# Designing a minibinder against a head decoration protein

The target was a head decoration protein from Eubacteriales.

Target sequence: MSFIGAAQRGQAYAPGWFLANNGDCTRETRQIARAGAETGENGRKYVKTGTVYPANDETAEGVVYENVDVTTGDMPGSVVTKGEVYEDRLPVAITEAAKTALTGKGFTFKAAPAVTRPY

Starting binder sequence: SNEEIKKALREQFNEYREMAYEWARSYVRFRLRENGLPDDYYYTSRMTRRMLDYIRRRYFKHLRKNDGEPLDFDQMMLFMQDEMEEFFEQQ

Predicted starting complex, target first:
């Protein structure tokens, strides 16, 4: 298994892939923490699109819109703070606590439509 | 026909052009950094162009096999992801 392979091959990297309506969401700049970020090859650290922000628990405020390279420390990044989310497109399953918190902030959640690769 | 396929390719890439380019560039920069390679503007831009040319050729082949039927948005995003990964696996 390649270092980048399984986790990233199972995940679209498009900014906002997890959004059911990319044009109908709110995004804000937030400080994205280096702590807990996934380590890639050569020691670089990333927070992936679709990561629940700031944590996947009752403190959730939003969902990271696009990948953020935090190798050198905490970095500013775009966070979706309101929108409609395909929860099964998130790289890590959202917890019930986070889902409840985000629902209270104007999020809705649904299953993504089936997508068949005709290629 | 090849002309119908070329038209479909142009129309779809025009529709997603800006987002697709920025995504491709971000992915290239990610892979350059992972491999300890230069990730400055020049090297990133050149590799992005090469990768997008590769993806265009792969999509053209797909369209030929499917009578010019374009992928929908979700399918295209998966196709791009798959082909970007494949491009670097062949390097």
């Amino acid at each position: 298994m390649s270092f980048i392979g399984a986790a990233q091959r199972g995940q679209a990297y498009a900014p906002g892939w997890f959004l059911a309506n990319n044009g109908d969401c709110t995004r804000e700049t937030r400080q994205i923490a280096r702590a807990g970020a996934e380590t890639g090859e050569n020691g670089r650290k990333y927070v992936k699109t679709g990561t629940v922000y700031p944590a996947n628990d009752e403190t959730a405020e939003g969902v990271v819109y696009e990948n953020v390279d935090v190798t050198t420390g905490d970095m500013p990044g775009s966070v979706v703070t309101k929108g409609e989310v395909y929860e099964d497109r998130l790289p890590v399953a959202i917890t019930e606590a986070a889902k409840t918190a985000l629902t209270g902030k104007g999020f809705t959640f649904k299953a993504a439509p089936a997508v068949t690769r005709p290629y | 026909s090849n002309e119908e396929i070329k038209k479909a390719l142009r129309e779809q890439f025009n529709e997603y052009r800006e987002m697709a380019y920025e995504w491709a560039r971000s992915y290239v920069r990610f892979r350059l950094r992972e491999n300890g390679l230069p990730d400055d503007y020049y090297y990133t831009s050149r590799m992005t162009r090469r990768m997008l040319d590769y993806i265009r050729r792969r999509y053209f082949k797909h369209l030929r096999k499917n009578d010019g039927e374009p992928l929908d948005f979700d399918q295209m995003m998966l196709f791009m992801q798959d082909e970007m990964e494949e491009f670097f696996e062949q390097q």

All structures and binding outcomes here were computed by a structure prediction model, and none was measured experimentally.

## D74L+L78M

The double mutation D74L+L78M was predicted to be severely damaging, so the starting design remained the reference. Both positions lay on the binder's third helix, against target W17 and V115. Binder D74 also formed a salt bridge with target R89, while L78 touched target R117 and hydrogen-bonded through its backbone to Y119. The variant could not be placed reliably on the target. Leucine cannot form a salt bridge and methionine is more flexible than leucine, so either mutation could have contributed.

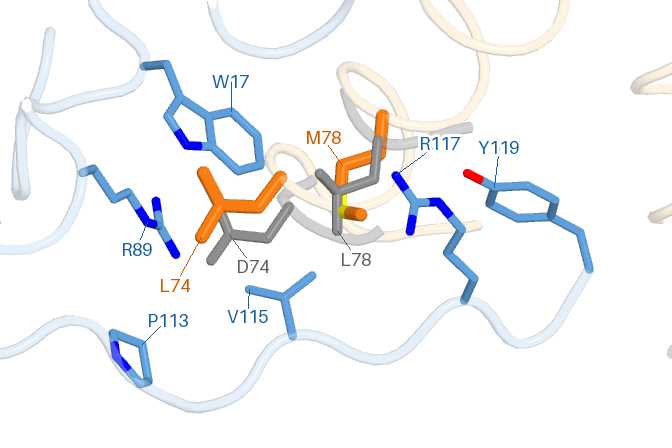
D74L+L78M near target W17, R89, V115 and R117, with old side chains in gray, new ones in orange and target residues in blue. The close-ups each come from a single predicted structure, whose polar contacts are dashed; only those that persist from model to model count as bonds in the text.

## L71S

With L71S, predicted binding was reduced, and the mutation was dropped. The leucine, in the loop before the third helix, had rested on P118 and Y119 at the target's C-terminus. With serine, the binding mode became uncertain. A small polar side chain probably covered these two rings poorly.

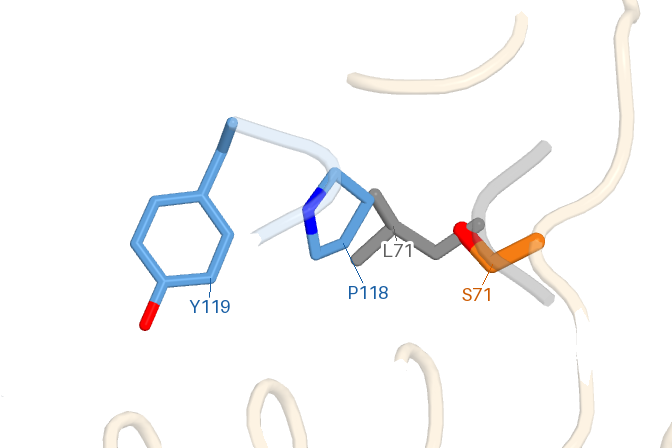
L71S beside target P118 and Y119.

## N66Y+Q75D

N66Y+Q75D came out behind the reference in the prediction. Binder N66, on the second helix, had no consistent partner, whereas Q75, on the third, hydrogen-bonded to the backbone of target T116 and lay against P118. No dependable complex emerged. Aspartate may have been too short to reach these residues, although the new tyrosine could also have been responsible.

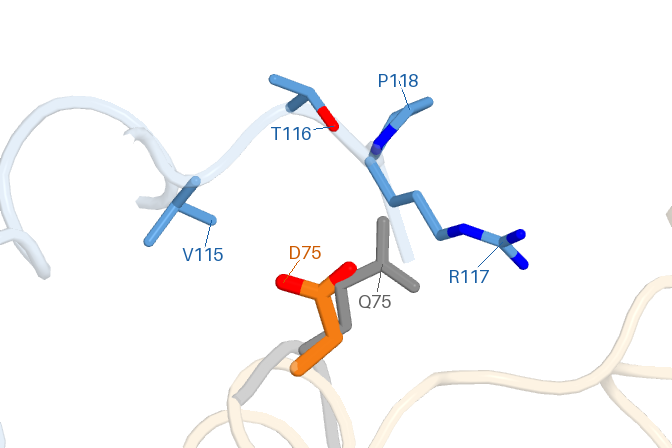
Q75D with target V115, T116, R117 and P118.

## F30P+F79L

The pair F30P+F79L was expected to hurt badly and was discarded. Binder F30, on the first helix, had leaned on target Y46, and F79, on the third, had met target Y119 through packing and a backbone hydrogen bond. The model found no convincing arrangement for the variant. Proline tends to break helices and leucine removes an aromatic ring, but the two effects could not be separated.

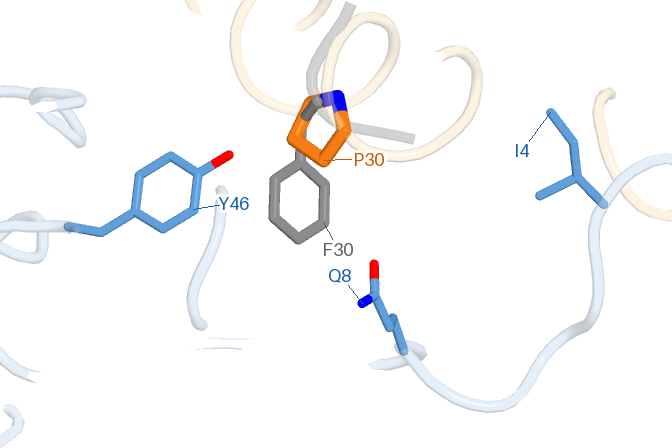
F30P with target I4, Q8 and Y46.

## Q75E

Q75E was predicted to be advantageous, and this variant became the reference. Glutamate kept the contact with target P118 and still hydrogen-bonded to T116, although no longer to its backbone as glutamine had. Unlike aspartate, glutamate preserves the reach of glutamine while adding a negative charge. It may therefore have been a well-placed acceptor for the threonine's hydroxyl group.

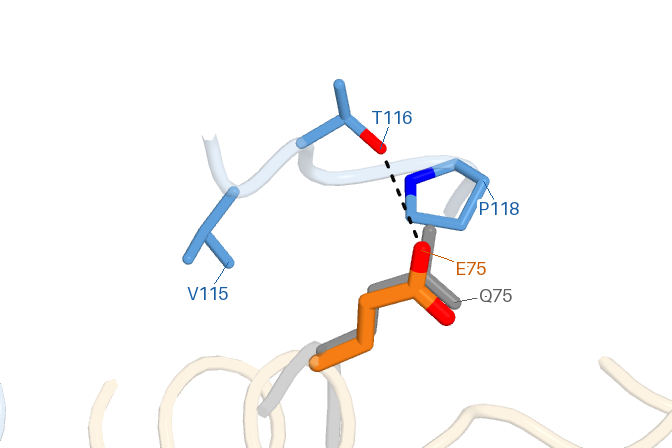
Q75E beside target V115, T116 and P118.

## M19H

M19H reduced predicted binding and was not kept. The methionine, on the binder's first helix, had only grazed target P15, and histidine made similarly faint contact with P15 and Y65. Elsewhere, binder E34 lost a hydrogen bond to the backbone of target E41. These small differences offered no clear explanation.

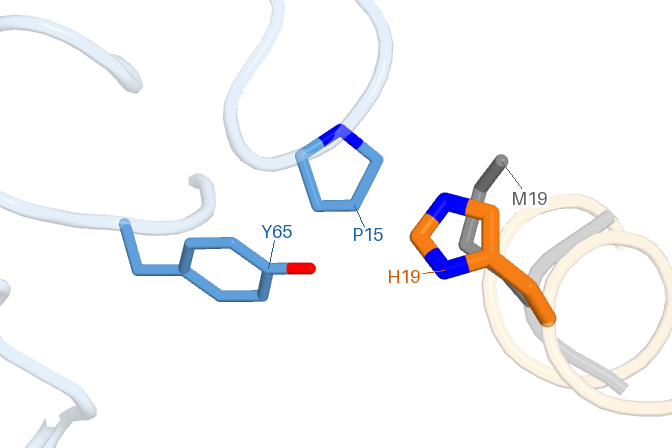
M19H near target P15 and Y65.

## N14Q

N14Q was predicted to be tolerated, with little change either way, so the reference stood. Neither amide at this first-helix position made lasting contact with the target. The bond from binder E34 to the backbone of target E41 disappeared here too, suggesting that it mattered little.

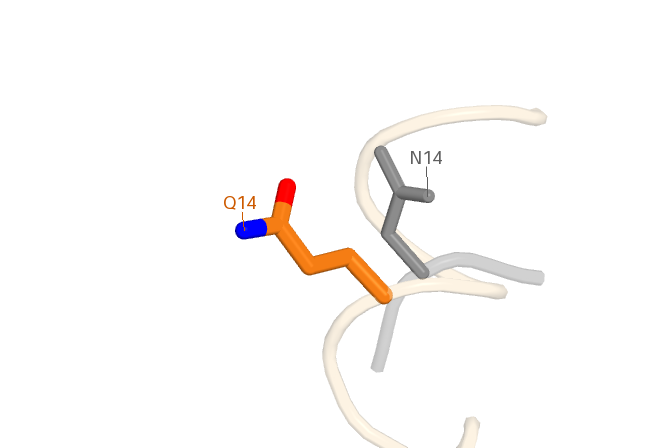
N14Q, with no target residue close enough to be drawn.

## D82E+E85L

The variant D82E+E85L fell far behind in the prediction and was rejected. On the third helix, binder D82 had formed a salt bridge with target R117 and both hydrogen-bonded to and touched Y119, while E85 had no regular partner. The variant's position on the target was unresolved. One extra methylene at position 82 may have pushed the carboxylate out of register, though E85L could have contributed.

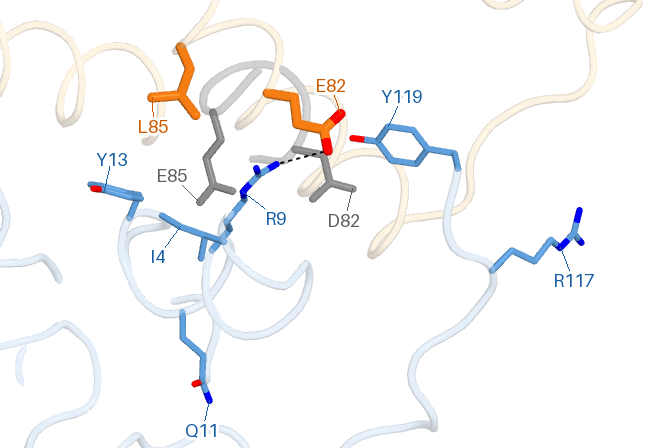
D82E+E85L with target R9, Q11, Y13, R117 and Y119.

## F30M+E89A

Predicted binding improved with F30M+E89A, and both mutations entered the reference. Methionine at binder position 30 lay against target Y46, as phenylalanine had. Position 89, late in the third helix, stayed out of steady contact, and binder E34 again lost its bond to the backbone of target E41. The contacts did not explain the gain. A flexible methionine may have fitted better, or alanine may have favored the helix.

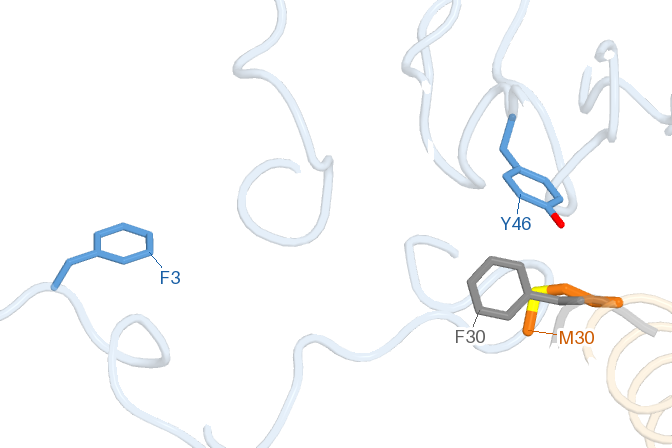
F30M near target F3 and Y46.

## E34F+L78E

E34F+L78E was predicted to be highly damaging and went no further. Binder E34, on the first helix, had touched target E41 and hydrogen-bonded through its backbone to N42. L78 had occupied the patch formed by target W17, V115 and R117. No reliable binding mode remained. Placing a carboxylate against largely nonpolar surface was plausibly costly, but the phenylalanine's share was unknown.

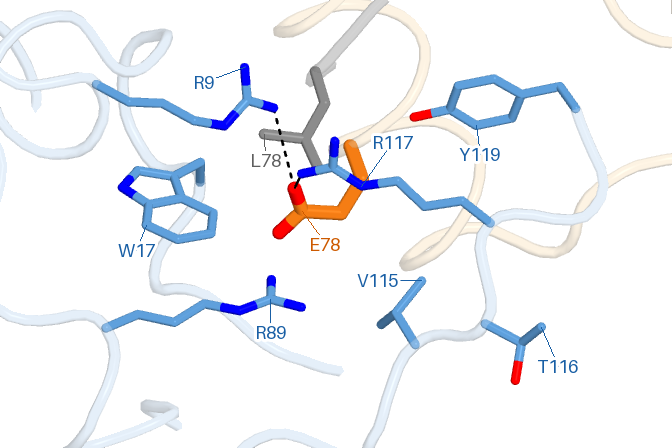
L78E among target W17, V115, T116, R117 and Y119.

## D82F

On its own, D82F sharply reduced predicted binding, leaving the reference as it was. Phenylalanine could reproduce neither the aspartate's salt bridge with target R117 nor its hydrogen bond to Y119, and the model could not settle on a complex. This site apparently needed a compact polar partner more than extra hydrophobic surface.

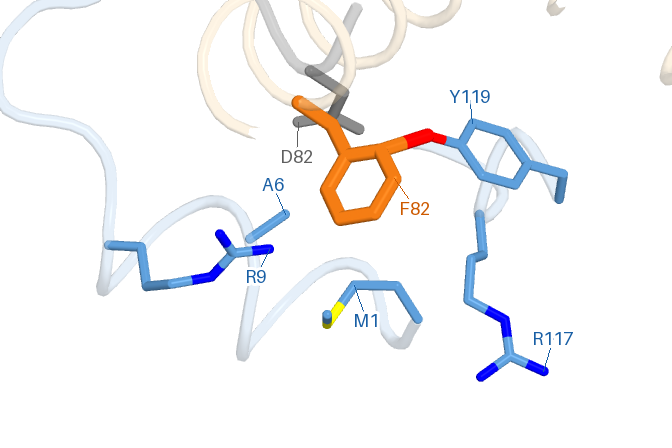
D82F with target R9, R117 and Y119.

## W23L

W23L came out far behind in the prediction and was set aside. The tryptophan, on the binder's first helix, had covered target Y13, A14 and P15. Leucine touched the same three residues, but the binder shifted, and its R33 gained packing against target D69. Keeping the same neighbors was evidently not enough, perhaps because leucine's branched shape fitted this loop differently.

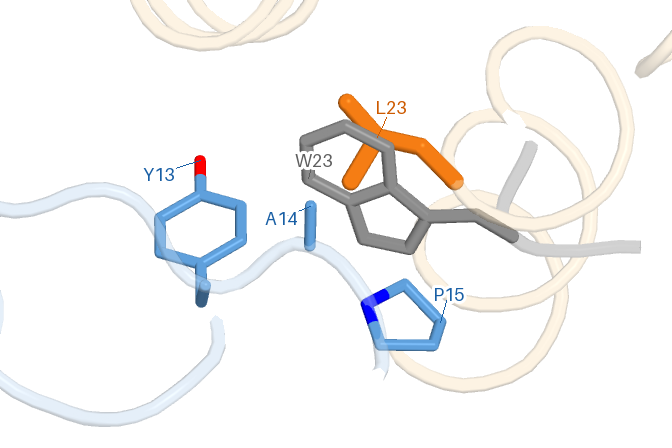
W23L against target Y13, A14 and P15.

## E75K+Q81E

Together, E75K+Q81E were expected to hurt greatly, and neither was retained. Binder E75 had rested on target P118. Q81, also on the third helix, had hydrogen-bonded to the backbone of target Q11 and Y13 and touched A12 and Y13. The variant had no well-defined placement. Glutamate lacks the amide that can donate to backbone carbonyls, and lysine reversed the charge at position 75, so both mutations were plausible causes.

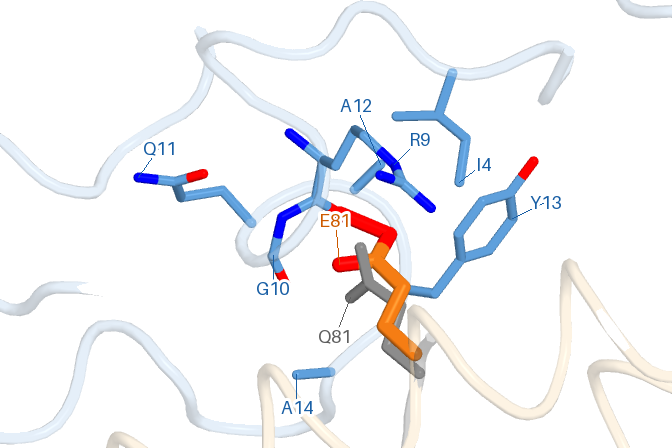
Q81E beside target G10, Q11, A12, Y13 and A14.

## W23Y

Predicted binding dropped steeply with W23Y, and the reference kept its tryptophan. Tyrosine still contacted target Y13, A14 and P15, while the binder moved and its E22 gained a hydrogen bond to target Y65. The contacts did not account for the loss, but an aromatic ring alone was evidently insufficient.

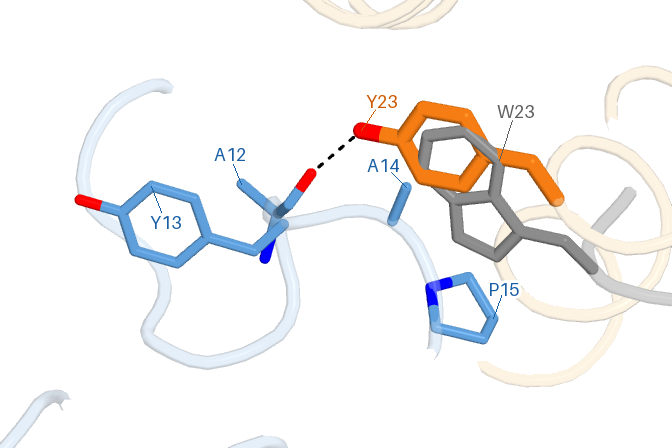
W23Y with target A12, Y13, A14 and P15.

## W23H+Y27T

W23H+Y27T came out far ahead in the prediction and became the new reference. The two positions lay one turn apart on the first helix. Histidine kept the contacts with target Y13, A14 and P15, and threonine kept the tyrosine's contact with Y13. The binder repositioned: its M19 reached target N22, and its E22 formed a salt bridge with target R27 and a hydrogen bond to Y65. Binder R33 also stopped packing against the like-charged target R44.

Shrinking both side chains together may have let the helix settle more favorably. Since leucine and tyrosine at position 23 were also smaller than tryptophan yet fared badly, size at that position alone could not explain the gain. Neither mutation was tested separately.

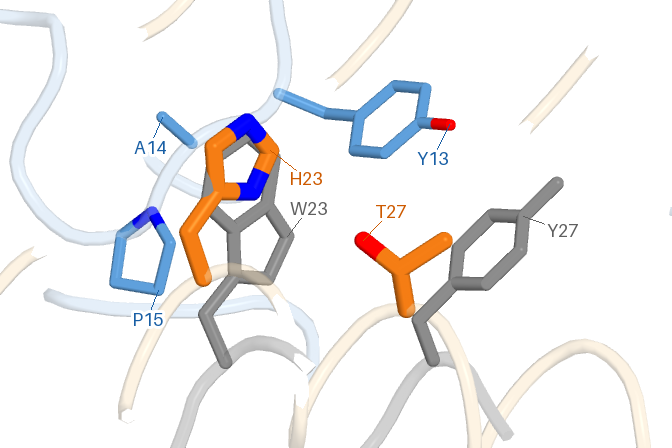
W23H+Y27T against target Y13, A14 and P15.

## D82E+E86K

D82E+E86K was predicted to be very damaging and was not adopted. In the reference, binder D82 now formed salt bridges with both target R9 and R117, alongside its hydrogen bond to Y119, while nearby E86 had no stable contact. The variant could not be docked with any certainty. A second setback involving D82E suggested that the acid's length mattered, although lysine might also have been unwelcome near the arginines.

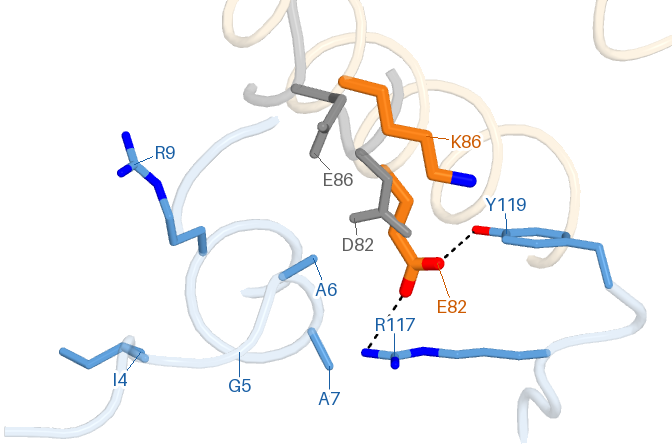
D82E+E86K with target R9, R117 and Y119.

## D74F+L78F

The variant D74F+L78F showed greatly reduced predicted binding, so the reference held. Binder F74 merely touched target R89, without the aspartate's salt bridge, and F78 moved to target A12. Neither retained contact with target W17 or V115. As the binder shifted, its S26 and M77 gained contacts with target P15 and A12, respectively, but its M19, E22 and H23 lost interactions with target N22, R27 and P15. Two bulky rings probably exceeded the available space.

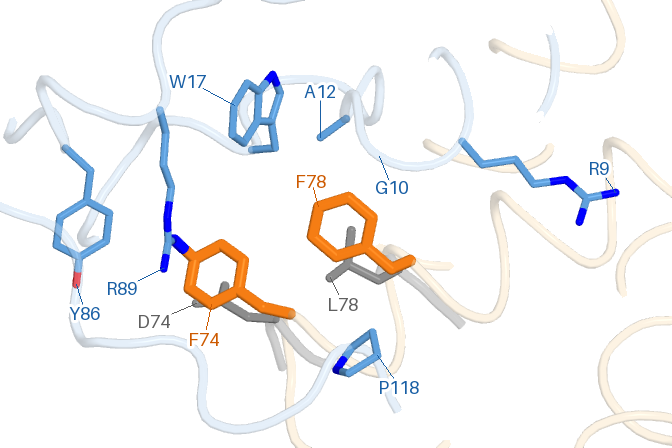
D74F+L78F with target A12, W17, R89 and P118.

## L78T

L78T alone was expected to hurt severely and was left out. Threonine kept the contact with target R117 and the backbone hydrogen bond to Y119, but lost W17 and V115. The binder was displaced, with its R31 and Q91 reaching target I4 and F3, while its M19, E22 and E34 lost packing against target N22, Y65 and E41. Threonine was probably too short and polar to fill the leucine's hydrophobic site.

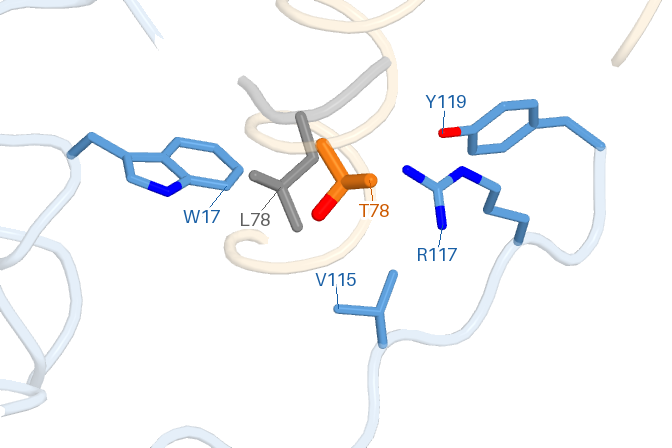
L78T with target W17, V115, R117 and Y119, shown with the old binder laid onto the new pose.

## T44I

T44I put the design far behind in the prediction and was not carried forward. Binder T44, on the second helix, had no persistent target contact, yet isoleucine left the complex poorly defined. The contacts gave no explanation, although an effect on the binder's own fold was possible.

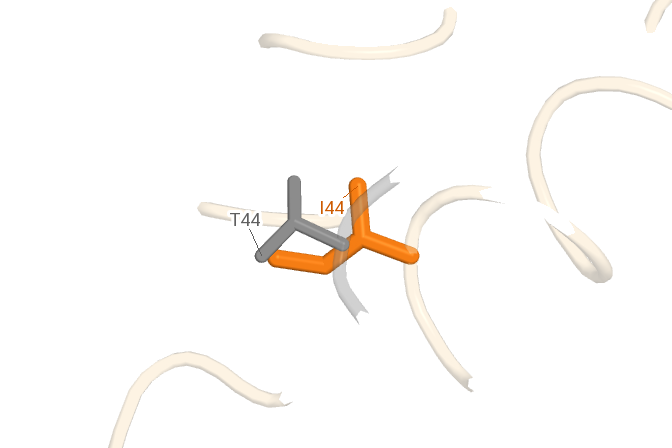
T44I, with no target residue near enough to be shown.

## The final design

The best design was the reference established by W23H+Y27T, carrying W23H+Y27T+F30M+Q75E+E89A in all. It came out far ahead of the start in the prediction, with a confidently modelled interface.

Final binder sequence: SNEEIKKALREQFNEYREMAYEHARSTVRMRLRENGLPDDYYYTSRMTRRMLDYIRRRYFKHLRKNDGEPLDFDEMMLFMQDEMEEFFAQQ

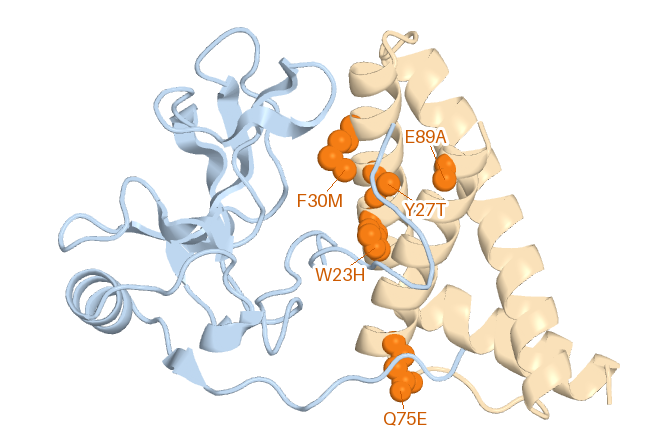
The whole final complex, with the target in pale blue, the binder in pale orange and side chains that differ from the start as orange spheres.

## What the predictions favored for this target

The predictions favored a binder whose third helix and preceding loop gripped the target's C-terminal stretch. Single mutations supported leucine at binder position 78 against target W17 and V115, leucine at 71 over target P118 and Y119, and glutamate at 75 beside target T116. They also supported aspartate at 82, between target R9, R117 and Y119. Evidence from paired mutations was less direct, but favored keeping binder D74 for target R89, F79 for target Y119, and Q81 for the target backbone at Q11 and Y13.

On the first helix, the predictions favored the compact pair H23 and T27 against the target's Y13 to P15 loop, an arrangement in which binder E22 reached target R27 and Y65. Binder M30, which arrived together with A89, provided nonpolar contact with target Y13 and Y46.

The predictions argued against small polar residues at binder positions 71 and 78, a bulky hydrophobe at 82, histidine at 19, and leucine or tyrosine at 23 while Y27 remained. Isoleucine at 44 was also disfavored, a reminder that a position without target contacts was not necessarily free to change.